# Side-chain changes in a minibinder against a Klebsiella LuxR family regulator

The target was a LuxR family transcriptional regulator from Klebsiella.

Target sequence: MPDLNDGDLTEERNISVVLINRYPLESIAIKTLLENKGVSVTGEAINGMDALRIVDQLQPNTIIVDVDLPDIDGIGLVETLRKRLYKGSIIVTSNKYEYFYSRCTASAGGNGFCE

Starting minibinder sequence: SEPSPEEARDIIGEDDELYQELVPAYFRRYQEAIDRLGRLPTPEEERRLQEEFEAVVREIMRERGVPDIDRKVEAFMLAIPAIQRPVKRILALQ

The predicted pose of the binder on its target:
Amino acid sequence: MPDLNDGDLTEERNISVVLINRYPLESIAIKTLLENKGVSVTGEAINGMDALRIVDQLQPNTIIVDVDLPDIDGIGLVETLRKRLYKGSIIVTSNKYEYFYSRCTASAGGNGFCE
Amino acid sequence: SEPSPEEARDIIGEDDELYQELVPAYFRRYQEAIDRLGRLPTPEEERRLQEEFEAVVREIMRERGVPDIDRKVEAFMLAIPAIQRPVKRILALQ
């Protein structure tokens, strides 16, 4: 079952998003989608260590994290964020569709899908 | 053999200024298609969108005097599925 902790990106105009993705072209694609919906990306990180600092600093209500990060997998980052009591919504993405990360995301406390 | 979308993405270089301009242009058209259809495009509709966009990319590169257009267009178009995958996942969650 997905964990739907206010993961609706269109719910309010003051949604704040931190985007965690190692690939600039993917980040640009996601920002284009979000800007079209009026959603502001307030911070970005290209790896897990910077993500931890930025999330703590900015306290976004949503983060979008790719599983493929250079220093830690995105599932591990989700687990770490939840252990640090991050309460916001976490959306997990991949440039490859593989079902194992969806199951791991749910176990780590993300808003992913297990299929 | 033809590279996978992930391999093509690695080849085109993430810092290329033209590709960084082309990505938003593609996704604005993708969003326009969603708005027109009232749903996500099918794989066939995505293919048609990409074919139409390829022509636009060629014209842009020609107008700007970009060298090696055929190779650069092919590489970019082959990389789109990998670049597009995170966007489609976000859309599917909404």

All structures and binding effects described here were computed rather than measured, and should be read as predictions.

## Trial 1: Q20G+A82M

Modelling of Q20G+A82M indicated greatly impaired binding to the target. In the starting binder, Q20 on helix 2 lay against target L25 and I28, while A82 on helix 4 only grazed target E26 and N95. The variant could not be placed reliably, so its contacts offered no explanation. Glycine may have removed packing and loosened the helix, or methionine may have crowded the interface. The starting design remained the parent sequence.

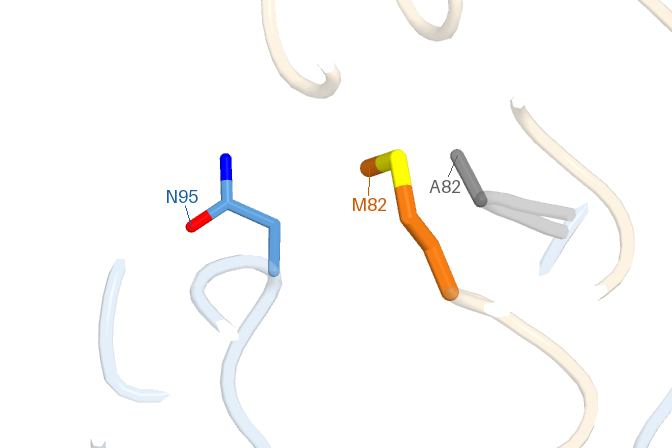
Binder change A82M near target N95, with the old side chain in gray, the new one in orange and the target in blue. Each close-up shows one of several predicted models, with close polar atoms joined by dashes; the text goes by what most predictions agree on, which may be fewer bonds.

## Trial 2: Q31L+I90L

In the Q31L+I90L variant, predicted recognition of the target was better. On binder helix 2, Q31 had only skirted target L33, N36 and K37, whereas leucine settled against T32, L33 and N36. On helix 4, L90 kept the isoleucine's contacts with target I30, L33 and T93 but lost I64. Nonpolar packing at position 31 was a plausible source of the gain, although neither change was tested alone. Both entered the parent sequence.

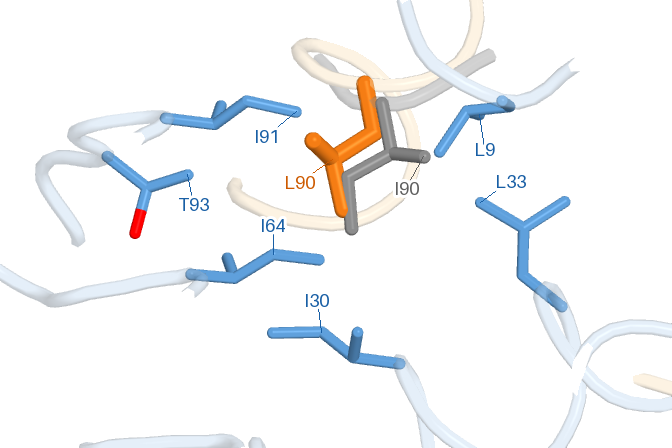
Binder change I90L among target I30, L33, I64 and T93.

## Trial 3: R9K+I83A

Modelled engagement of the target by the R9K+I83A variant waned sharply. Lysine on binder helix 1 preserved the arginine's contact with target Y23 and its salt bridge to E26. Alanine at binder position 83, however, met target E26 instead of L25, and binder E14 lost its packing against target Y23 and L25 and its hydrogen bond to the L25 backbone. Poorer coverage of this leucine may explain the decline. Neither change was kept.

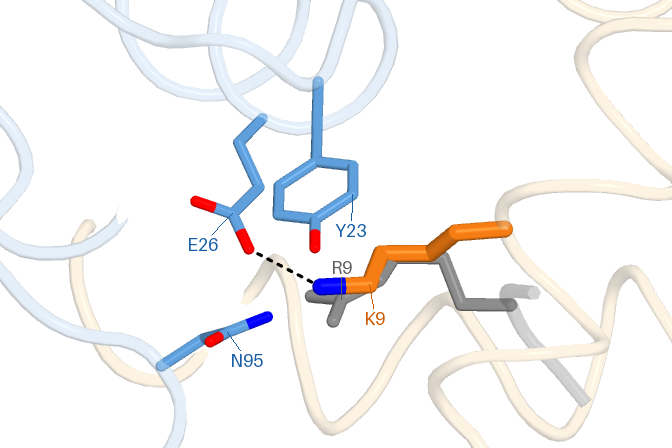
Binder change R9K beside target Y23, E26 and N95.

## Trial 4: D16M+P86K

Introduced into the parent sequence, D16M+P86K was an improvement for predicted binding. Binder D16 had made no lasting contact, whereas methionine reached the nonpolar target residues P24 and L25. Binder P86 had rested on target E26 and I30; lysine lay along E26, T93 and S94 and formed salt bridges with E26 and D66. Binder R9 meanwhile lost its own bridge to target E26. Hydrophobic burial, charge pairing and removal of a helical proline could each have helped. Both changes were carried forward.

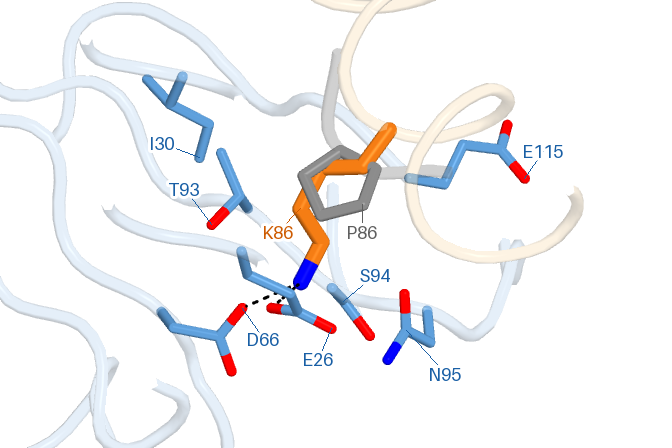
Binder change P86K with target E26, D66, T93 and S94.

## Trial 5: M16D+L91Q

For M16D+L91Q, the calculations pointed to impaired binding. Restoring aspartate at binder position 16 gave up the methionine's contacts with target P24 and L25. Binder Q91 still touched target L33, as leucine had, but brought a polar amide to a hydrocarbon side chain. Either change could have reduced hydrophobic burial, and the parent sequence was retained.

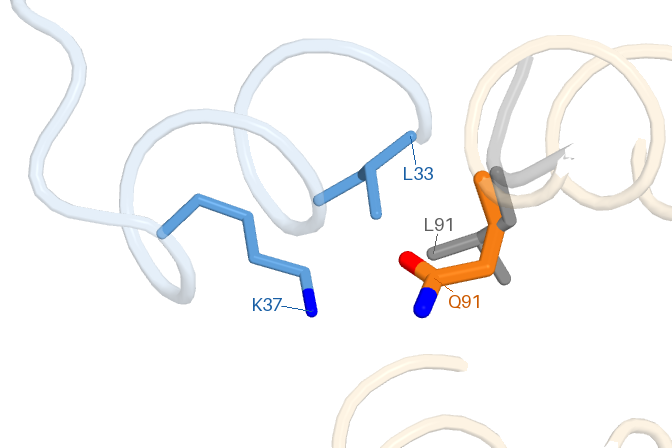
Binder change L91Q near target L33 and K37.

## Trial 6: I12V+P24V

In the I12V+P24V variant, computed recognition of the target was essentially intact. Binder V12 met target L25 as isoleucine had, and binder V24 took over the proline's contact with target I28. Elsewhere, binder Q20 gained contact with target L25, and binder F27 lost target T32. Valine apparently supplied adequate nonpolar surface at both sites, but without a clear advantage the changes were not adopted.

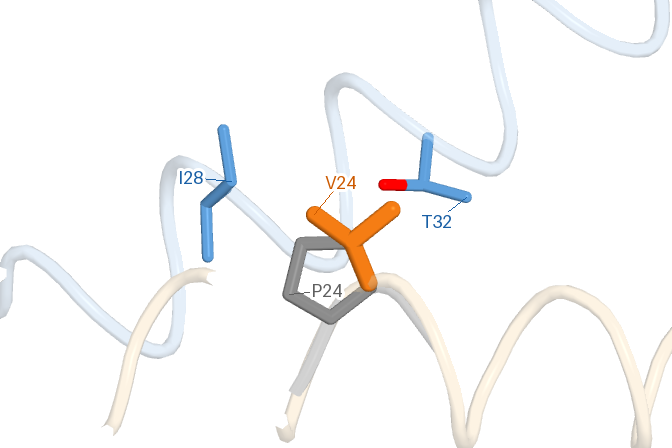
Binder change P24V next to target I28 and T32.

## Trial 7: F27G+L90W

Engagement of the target by the F27G+L90W variant was predicted to fall steeply. Binder F27 had covered target A29 and T32, and glycine made no persistent contact in its place. Tryptophan at binder position 90 kept target I30 but exchanged L33 and T93 for L34 and I64. Binder L31 and K86 also parted from target T32 and T93, respectively. A gap on one helix and excess bulk on the other may have spoiled the fit. The pair was discarded.

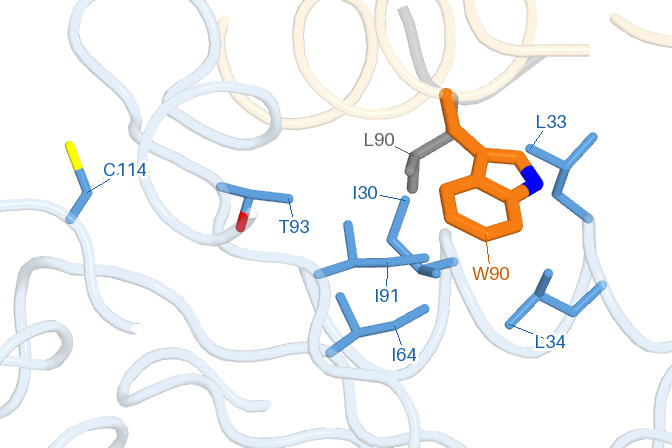
Binder change L90W among target I30, L33, L34, I64 and T93.

## Trial 8: R28Q+L91Q

In this binder, R28Q+L91Q was a setback for modelled binding. Binder position 28 only brushed target T32, whether as arginine or glutamine. Binder Q91 stayed against target L33, but the adjacent L90 lost contact with that residue. A less hydrophobic environment around target L33 was one likely cause, though loss of the arginine could also have mattered. The parent sequence stood.

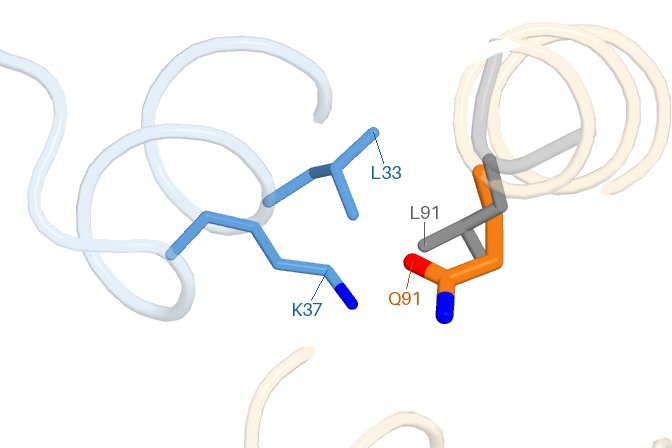
Binder change L91Q alongside target L33 and K37.

## Trial 9: L31Q+L90I

The prediction for L31Q+L90I was impaired binding to the target. Binder Q31 retained target L33 and N36 but lost T32, while binder I90 retained target I30 and T93 but lost L33. New contacts from binder F27 to target L33 and from binder V87 to target I30 evidently did not compensate. This reversal of trial 2 supported the two leucines as a pair, and both stayed in the parent sequence.

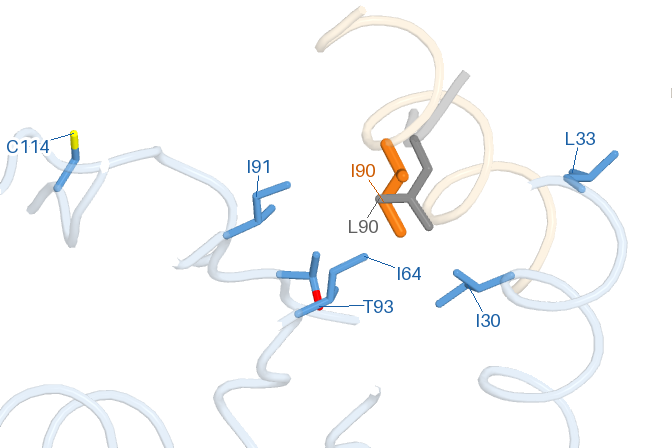
Binder change L90I with target I30, L33, I64 and T93.

## Trial 10: L31Q+I83T

In the L31Q+I83T variant, recognition of the target was expected to be much poorer. Binder Q31 replaced the leucine's packing against target T32, L33 and N36 with glancing contacts to L33 and K37. Binder T83 still met target L25 and E26, but the binder shifted, and its M16 and Y19 both left target L25. Polar residues at these separate sites may together have unsettled the hydrophobic face. Neither was carried forward.

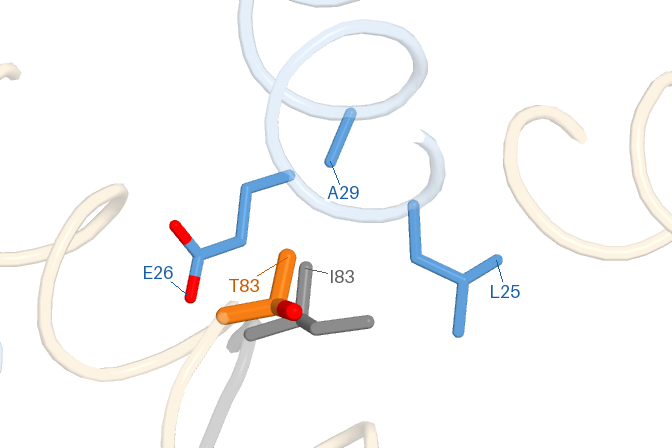
Binder change I83T beside target L25, E26 and A29.

## Trial 11: F27L+L91I

Computed engagement of the target by the F27L+L91I variant weakened. Binder L27 kept the phenylalanine's partners, target A29 and T32, and binder I91 remained on target L33. Binder L31 lost target T32, while binder R9 regained target Y23. These small differences did not clearly explain the result, which suggested that side-chain shape mattered as well as hydrophobicity. The parent sequence was unchanged.

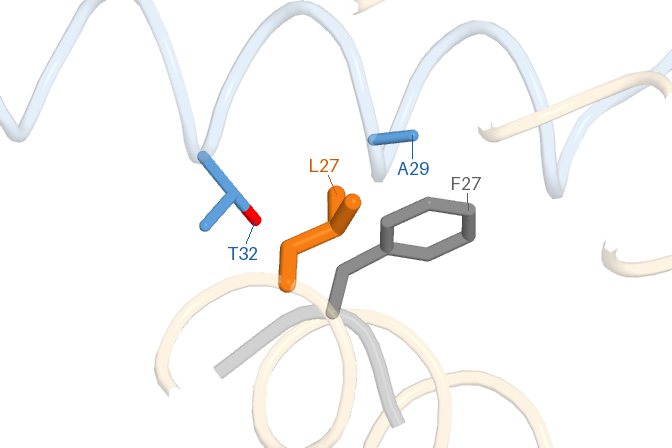
Binder change F27L facing target A29 and T32.

## Trial 12: L31V+L93Y

Introducing L31V+L93Y set predicted binding back. The shorter valine at binder position 31 reached target L33 and N36 but no longer T32. Binder L93 had scarcely met target I91 and C114, whereas tyrosine lay against I91 and G112 and hydrogen-bonded to the N111 backbone. Binder V23 also lost target I28. The added contacts apparently failed to offset poorer packing along helix 2, and the variant was dropped.

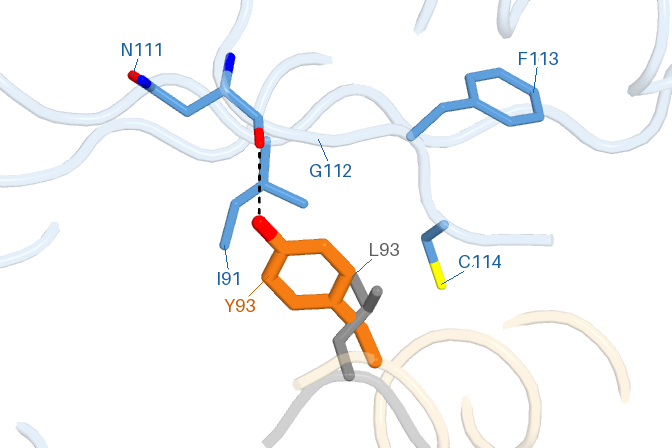
Binder change L93Y near target I91, N111, G112 and C114.

## Trial 13: R28H+L91Q

Modelling of R28H+L91Q indicated impaired binding. Histidine at binder position 28 made fuller contact with target T32 than arginine had. As in trial 8, binder Q91 remained on target L33 while binder L90 lost it. The recurring decline with different accompanying changes cast suspicion on L91Q, although it was never tested alone. The parent sequence was kept.

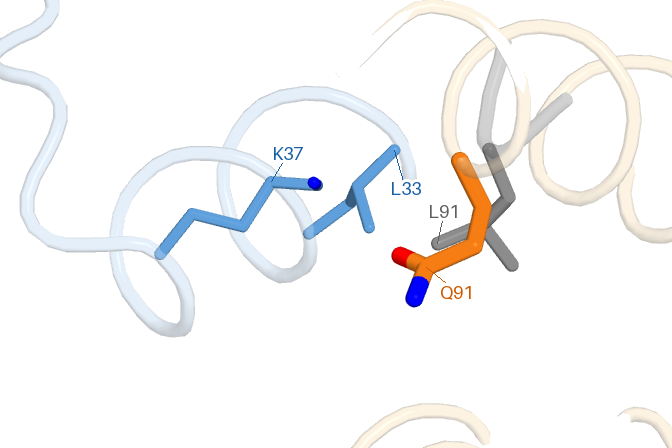
Binder change L91Q shown with target L33 and K37.

## Trial 14: Y19W+L31Y

In the Y19W+L31Y variant, modelled recognition of the target was far poorer. Binder W19 preserved the tyrosine's contact with target L25, but nearby binder M16 lost its own. Binder Y31 touched target L33 and N36 without the leucine's contact to T32. The larger rings may have disturbed closely fitted neighbours, and neither was retained.

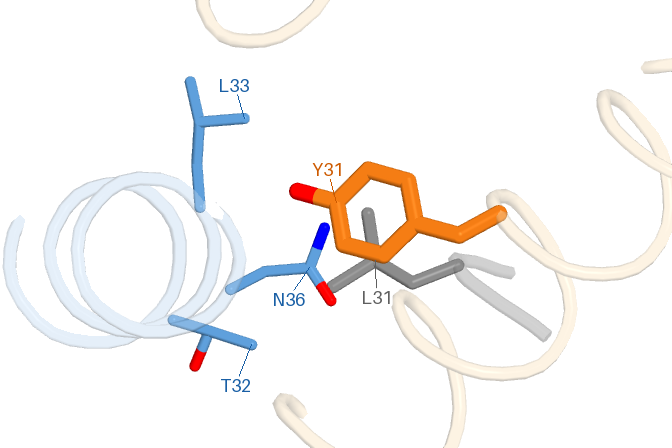
Binder change L31Y against target T32, L33 and N36.

## Trial 15: M16S+L31Y

Predicted engagement of the target by the M16S+L31Y variant diminished greatly. Serine at binder position 16, like aspartate earlier, failed to replace the methionine's packing against target P24 and L25, probably because it was short and polar. Binder Y31 this time kept target T32 and L33 but lost N36. Binder F27 and L90 also withdrew from target T32 and L33, respectively. Both changes were set aside.

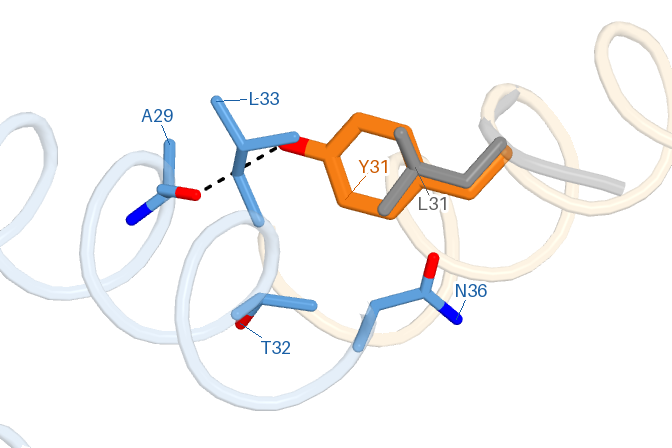
Binder change L31Y with target A29, T32, L33 and N36.

## Trial 16: L31E+K86H

Placed in the parent sequence, L31E+K86H was a major setback for computed binding. No dependable arrangement of the complex emerged, so only the former contacts could be interpreted. Glutamate would have put a charge where binder L31 met target T32, L33 and N36. Histidine, shorter than lysine and mostly neutral, was unlikely to sustain the salt bridges to target E26 and D66. The variant was not taken further.

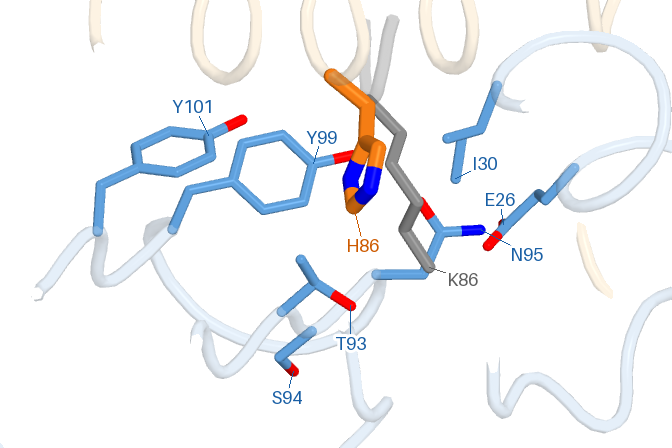
Binder change K86H near target E26, I30, T93 and S94.

## Trial 17: F27L+V87N

For F27L+V87N, the model gave impaired binding to the target. Binder L27 again kept target A29 and T32 while binder L31 lost T32, as in trial 11. Binder N87 retained the valine's contacts with target A29 and L33, added I30 and hydrogen-bonded to the A29 backbone. That bond may not have repaid the cost of burying an amide, although the smaller residue at position 27 could equally have been responsible. The parent sequence was retained.

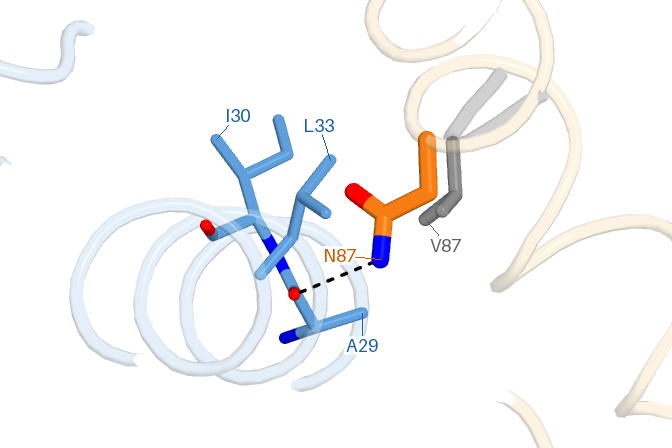
Binder change V87N among target A29, I30 and L33.

## The resulting design and the target's preferences

The best design carried D16M+Q31L+P86K+I90L, from trials 2 and 4. Its predicted binding was far better than that of the starting design, and its interface was modelled with confidence.

Final sequence: SEPSPEEARDIIGEDMELYQELVPAYFRRYLEAIDRLGRLPTPEEERRLQEEFEAVVREIMRERGVPDIDRKVEAFMLAIPAIQRKVKRLLALQ

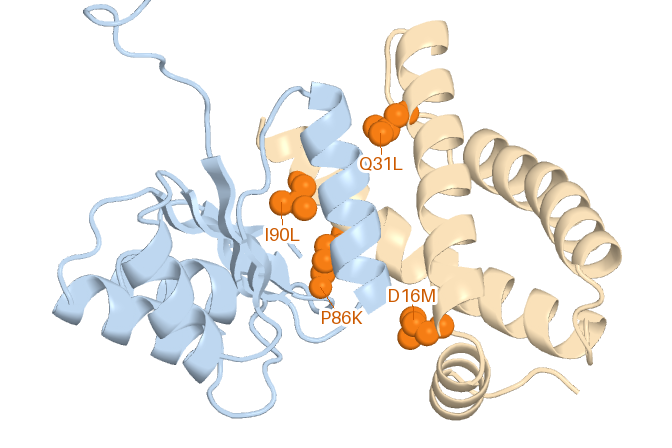
The final complex, with the target in pale blue, the binder in pale orange and side chains that differ from the start as orange spheres.

The predictions favored a largely hydrophobic binder face laid along target residues P24 to N36. Binder I12, M16, Y19, V23 and I83 surrounded target L25, while binder V23 and P24 met target I28. Further along, binder F27 covered target A29 and T32, and binder L31, V87, L90 and L91 gathered around target L33. Beside this face, binder K86 offered a long, positively charged side chain to target E26 and D66.

Because changes came in pairs, preferences at single binder positions remained inferences. The models favored methionine at 16, phenylalanine at 27, branched nonpolar residues at 83 and 87, lysine at 86 and leucine at 31, 90 and 91, and they tolerated valine at 12 and 24. They disfavored variants with polar residues at 16, 31, 83, 87 or 91, smaller side chains at 27, 31 or 83, larger aromatic residues at 19, 31 or 90, or histidine at 86. Overall, the predictions favored preserving close nonpolar packing around target L25 and L33 over adding bulk or hydrogen bonds.